# Reading an antibody interface on a DUF2203 protein

The surface covered by this antibody Fv is mostly helical. It belongs to a DUF2203 domain-containing protein from Terriglobus, and consists of a helical stretch near the N terminus, part of another helix and some neighbouring loop residues. Nonpolar, polar and charged side chains all lie within the patch.

Target sequence: MRTFTLPEAHTLLPVLDSLLQRAQAAATVATTRENALRGLSQAIFLSGGLRVDLPEVARIKAEHAAAISEAKDTLEEISSIGVEVHDLAAGLLEFPFQLEDEIVMLCWLQGDKNITQWHKAEAGWDERQPLDDRFTRGDRPQ

Starting design: VH: QVQLVQSGAEVKKPGASVKVSCKAFGYTFTDYLIHWVRQAPGQGLEWVGWILARSGVTNYAQKFQGRVTMTRDTSISTAYMELSRLRSDDTAVYYCARSEVIRLSLDIWGQGTMVTVSS VL: DIQMTQSPSSVSASVGDRVTIACRASESIDNLLNWYQQRPGKAPQLLIYAASSLQSGVPSRFSGSGSGTDFTLTINSLQPEDFATYYCQQTFTNEQTFGGGTKLEIK

Numbering runs sequentially along each chain. Binder residues are labelled VH or VL, and residues without a chain label belong to the target. All structures and changes in binding described here come from computation, not from measurement.

In the starting model, CDR-H2 lies against the helices. VH Trp50 meets Val15 and Ser18, while VH Leu52, VH Arg54, VH Ser55 and VH Val57 together cover Ser18, Leu19, Arg22 and Glu77. CDR-H3 reaches Leu12, Val15 and Ile81, and the light chain contacts Pro14, Asp17 and Lys113. Each trial modifies the incumbent, meaning the best design so far, and is compared with it.

## Trial 1: VL D30F/F92I

With VL D30F/F92I, the design ranks far lower than the start. Before the change, VL Asp30 in CDR-L1 only grazes His10, and VL Phe92 in CDR-L3 rests against Lys113. The variant cannot be placed reliably on the target, so its contacts are unknown. A bulky ring replacing a small acid could be responsible, as could the loss of a flat surface beside the lysine. The starting design remains the incumbent.

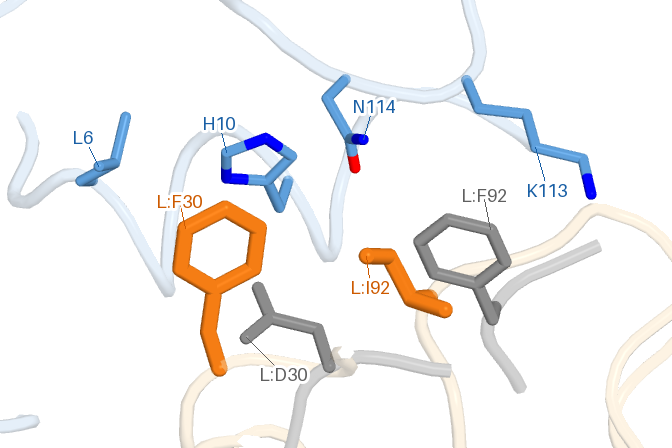
VL D30F/F92I beside target Leu6, His10, Lys113 and Asn114, with old side chains in gray, new ones in orange and target residues in blue. Throughout, dashed lines are the polar contacts of just the one model drawn; a bond that most other predictions lack is treated as absent in the text.

## Trial 2: VH G56N

The substitution VH G56N lowers predicted affinity and is dropped. VH Gly56, in CDR-H2, has only marginal contact with Arg22, and the asparagine variant yields no trustworthy model of the complex. Glycine permits backbone angles that are costly for most residues, so the loop's shape may be affected, but the contacts do not establish a cause.

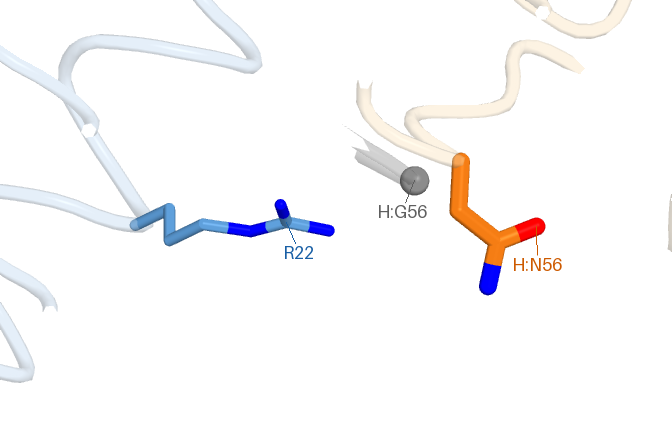
VH G56N near target Arg22.

## Trial 3: VH R54K

VH R54K leaves the ranking essentially unchanged. The lysine lies against Glu77, just as the arginine does. Both side chains are long, flexible and positively charged, which probably makes them similarly suitable neighbours for a glutamate. The incumbent keeps VH Arg54.

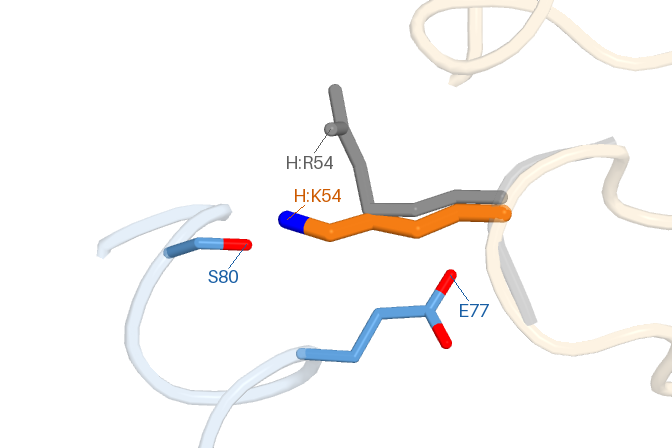
VH R54K with target Glu77 and Ser80.

## Trial 4: VH L104Q/S105A

Under VH L104Q/S105A, the modelled interface improves greatly, and this variant becomes the incumbent. In CDR-H3, VH Leu104 only brushes Thr11 and Val15, whereas VH Gln104 forms a hydrogen bond to the backbone of Thr11. Neither serine nor alanine at VH position 105 keeps a steady contact with the target. Elsewhere, VH Thr58 gains a backbone hydrogen bond with Ser18.

An amide can engage a backbone polar group in a way that leucine cannot, which offers a plausible explanation. Because the substitutions arrive together, however, this trial cannot divide the credit between them.

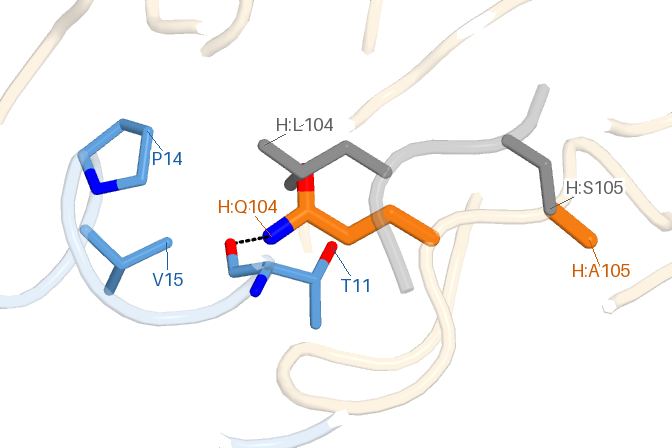
VH L104Q/S105A alongside target Thr11, Pro14 and Val15.

## Trial 5: VH V57S

Predicted affinity is much lower with VH V57S. In the incumbent, VH Val57 nestles against Ser18, Leu19 and Arg22, which lie close together on the helix. Serine hardly reaches any of them. The branched, nonpolar valine seems to fill a space that a small hydroxyl-bearing side chain leaves open, and it is retained.

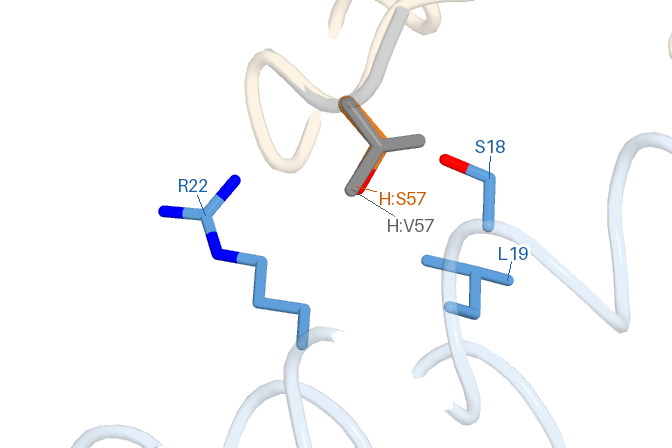
VH V57S opposite target Ser18, Leu19 and Arg22.

## Trial 6: VL D30Y/L32Y

The CDR-L1 pair VL D30Y/L32Y ranks far below the incumbent and is set aside. In the incumbent's model, VL Asp30 now forms a hydrogen bond to His10, and VL Leu32 sits against Pro7, His10 and Thr11. No dependable binding arrangement emerges for the variant. The tyrosines may be too bulky for a loop this close to the helix, although neither can be blamed individually.

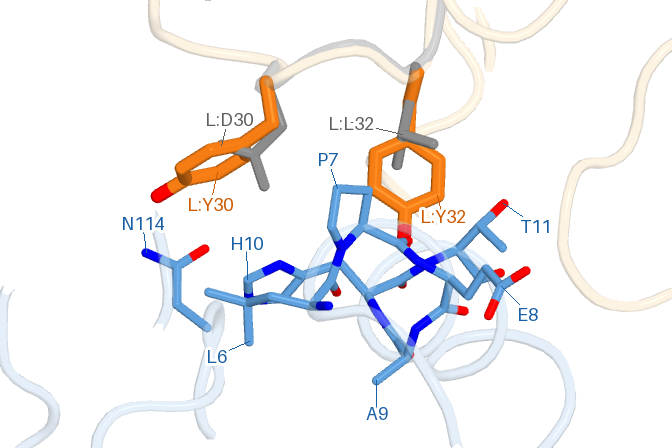
VL D30Y/L32Y, superimposed on the earlier design's pose, with target Leu6 through Thr11 and Asn114.

## Trial 7: VH Q104S

With VH Q104S, the modelled interface deteriorates. Serine makes only glancing contact with Thr11, and the hydrogen bond to its backbone disappears. Also lost are the contacts of VH Trp50 with Pro14 and VL Leu32 with Thr11, along with the bond between VH Thr58 and Ser18.

VH Ile102 gains contact with Phe4, and VL Asn94 bonds to Asp17, but these gains apparently do not compensate. Since VH Ala105 is present in both designs, the comparison supports a contribution from the glutamine itself, which stays.

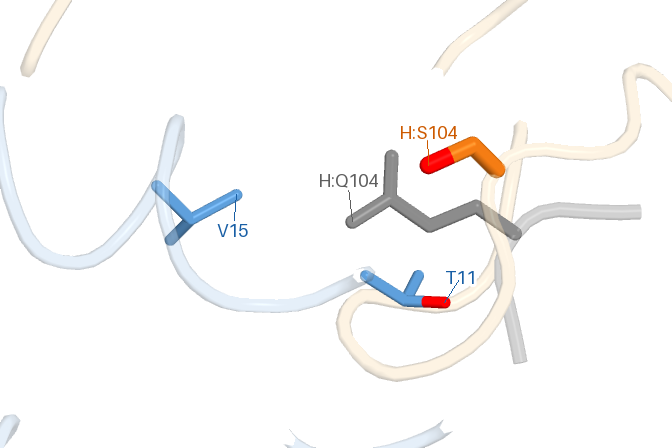
VH Q104S next to target Thr11 and Val15.

## Trial 8: VH L52I

VH L52I ranks lower than the incumbent. VH Leu52 spans Leu19 and Glu77, whereas isoleucine contacts only Leu19. The bond from VH Thr58 to Ser18 is also lost, although VH Trp50 gains contact with Ser18 and VL Asn94 bonds to Asp17.

Leucine and isoleucine have the same atoms, but isoleucine branches closer to the backbone. This suggests that shape matters here as well as hydrophobicity. Leucine is kept.

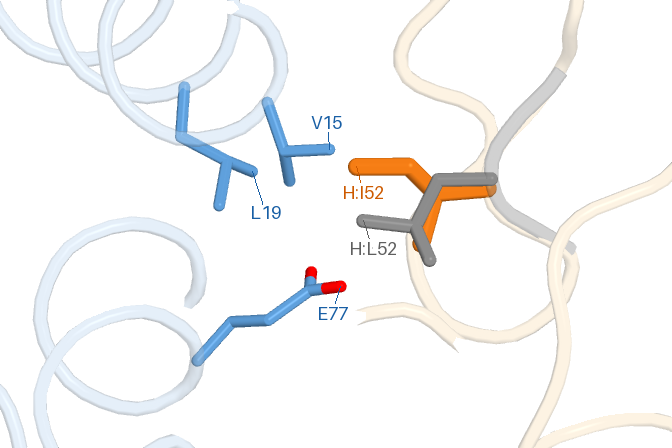
VH L52I among target Val15, Leu19 and Glu77.

## Trial 9: VH Q104N

For VH Q104N, predicted affinity is lower. Asparagine retains the amide but is shorter by a methylene group, and it skims Thr11 without bonding to the backbone. As with serine, the bond between VH Thr58 and Ser18 goes, while VH Ile102 meets Phe4 and VL Asn94 bonds to Asp17. The position appears to need reach as well as polarity, and VH Gln104 remains.

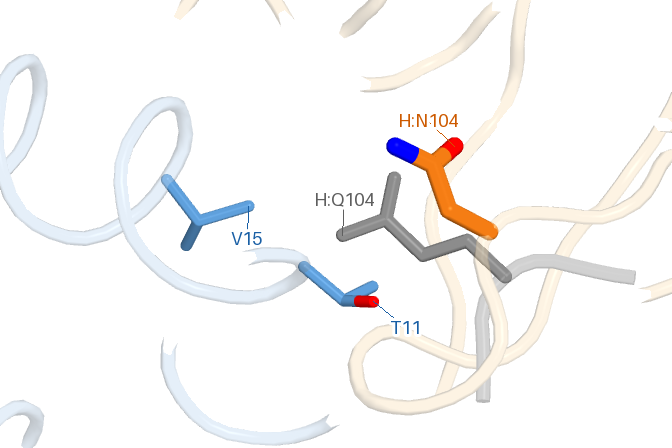
VH Q104N with target Thr11 and Val15.

## Trial 10: VL F92R

VL F92R ranks far higher and becomes the incumbent. In the preceding design, VL Phe92 lies against His10. Arginine preserves that contact and adds hydrogen bonds to Asn114 and the backbone of Lys113. Beyond this site, VH Ile102 gains contacts with Phe4 and Ile81, and VL Thr91 gains a backbone hydrogen bond with Thr11.

Arginine probably suits this boundary between helix and loop because its long side chain offers a packing surface and ends in hydrogen bond donors, which phenylalanine lacks.

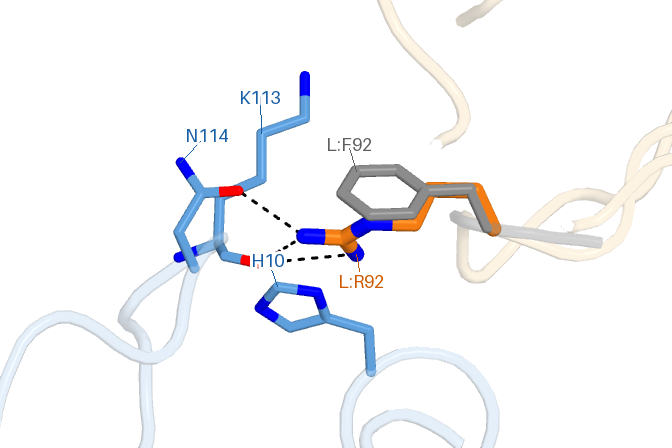
VL F92R beside target His10, Lys113 and Asn114.

## Trial 11: VH G56D

After VH G56D, predicted affinity is about the same. Aspartate forms a salt bridge with Arg22, which glycine scarcely contacts, while VH Ile102 loses its contact with Ile81. A new salt bridge need not bring a net gain: the cost of removing water from the charges, or of replacing glycine in the loop, may offset the attraction. The incumbent keeps VH Gly56.

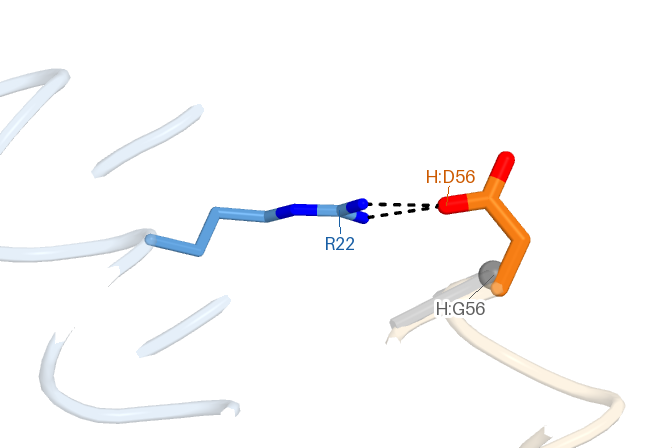
VH G56D facing target Arg22.

## Trial 12: VH V101A/VL E27W

The modelled interface deteriorates with VH V101A/VL E27W, and neither substitution is carried forward. VH Ala101 still contacts Val15, as the valine does. VL Trp27, however, only grazes Lys113, where VL Glu27 makes a salt bridge. The contacts of VH Leu33 with Val15 and VH Ile102 with Ile81 disappear, as does the backbone bond between VL Thr91 and Thr11. Lost charge pairing, looser nonpolar packing or both could account for the decline.

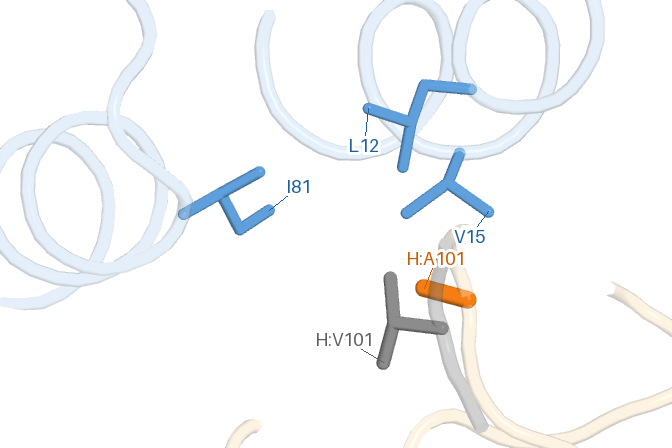
VH V101A near target Leu12, Val15 and Ile81.

## Trial 13: VL T93G

Predicted affinity is higher with VL T93G, making this variant the incumbent. Threonine and glycine both have only slight contact with Pro14. Elsewhere, VH Val101 loses contact with Val15, and VL Asn94 with Pro14, so the contacts do not explain the improvement. Glycine might let CDR-L3 adopt a less strained shape next to VL Arg92, but that is conjecture.

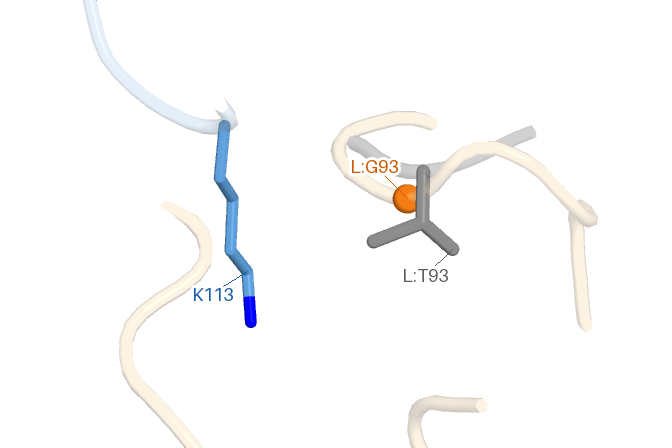
VL T93G shown with target Lys113.

## Trial 14: VH R54Y

The VH R54Y variant ranks lower, so arginine stays. Tyrosine still lies against Glu77, but VH Leu52 loses its contact with that residue, while VH Val101 regains Val15. Given that lysine is tolerated here, a reasonable inference is that a flexible, positive side chain suits this acidic neighbourhood better than a neutral ring.

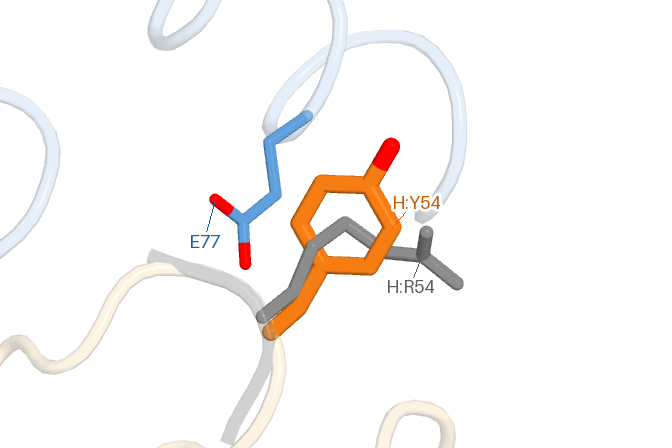
VH R54Y next to target Glu77.

## Trial 15: VH L52D/VL G93R

With VH L52D/VL G93R, predicted affinity is far lower, and the incumbent stands. Beforehand, VH Leu52 contacts Leu19 and Glu77, and VL Gly93 just brushes Pro14. The variant's placement is too uncertain to assign new contacts. Aspartate would put a negative charge beside both a nonpolar side chain and another acid, while arginine would remove glycine's backbone freedom. Either could contribute.

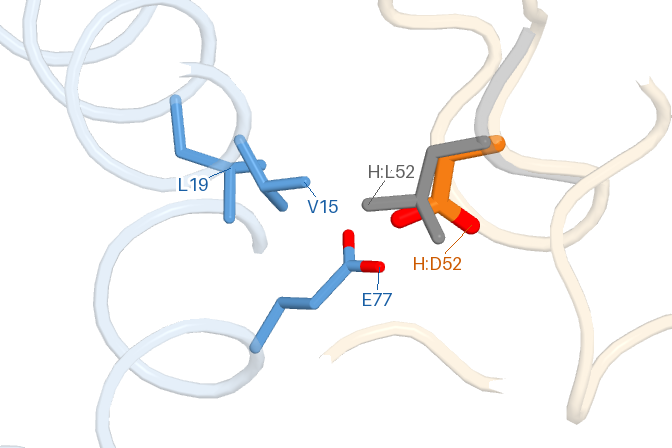
VH L52D, superimposed on the earlier design's pose, with target Val15, Leu19 and Glu77.

## What this target wants from a binder

The best design overall comes from trial 13. It carries VH L104Q/S105A and VL F92R/T93G, ranks far higher than the start, and has a confidently predicted interface.

Final design: VH: QVQLVQSGAEVKKPGASVKVSCKAFGYTFTDYLIHWVRQAPGQGLEWVGWILARSGVTNYAQKFQGRVTMTRDTSISTAYMELSRLRSDDTAVYYCARSEVIRQALDIWGQGTMVTVSS VL: DIQMTQSPSSVSASVGDRVTIACRASESIDNLLNWYQQRPGKAPQLLIYAASSLQSGVPSRFSGSGSGTDFTLTINSLQPEDFATYYCQQTRGNEQTFGGGTKLEIK

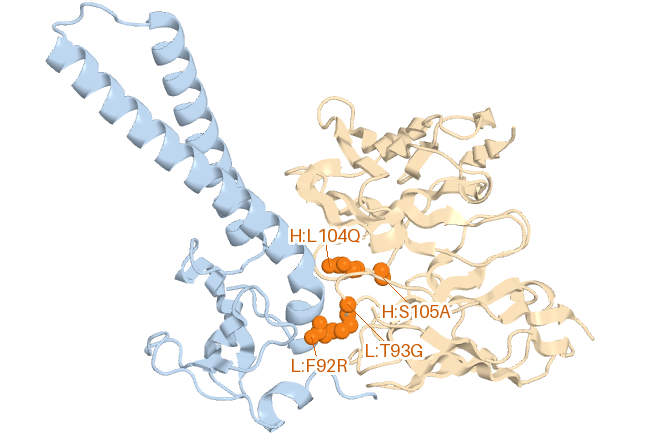
The whole final complex, with the target in pale blue, the binder in pale orange and side chains that differ from the start as orange spheres.

On the helices, the predictions favor well-fitted nonpolar side chains: VH Val57 against Ser18, Leu19 and Arg22, and VH Leu52 between Leu19 and Glu77. In the final model, VH Leu33 and VH Trp50 also cover Val15, VH Ile102 reaches Phe4, Glu8, Leu12 and Ile81, and VL Leu32 meets Pro7 and Thr11.

For polar contacts, the predictions favor side chains long enough to reach the target's backbone, namely VH Gln104 at Thr11 and VL Arg92 at Lys113, with the arginine also bonding to Asn114. They prefer arginine or lysine at VH position 54, and glycine over threonine at VL position 93. The retained acids VL Glu27 and VL Asp30 pair with Lys113 and His10 respectively, though neither is varied alone.

The predictions argue against shortening VH Gln104, and against serine at VH position 57, isoleucine at VH 52, tyrosine at VH 54 and asparagine at VH 56. Aromatic substitutions in CDR-L1 and an acid at VH 52 also look best avoided, with the caution that each appears only in combination with another change.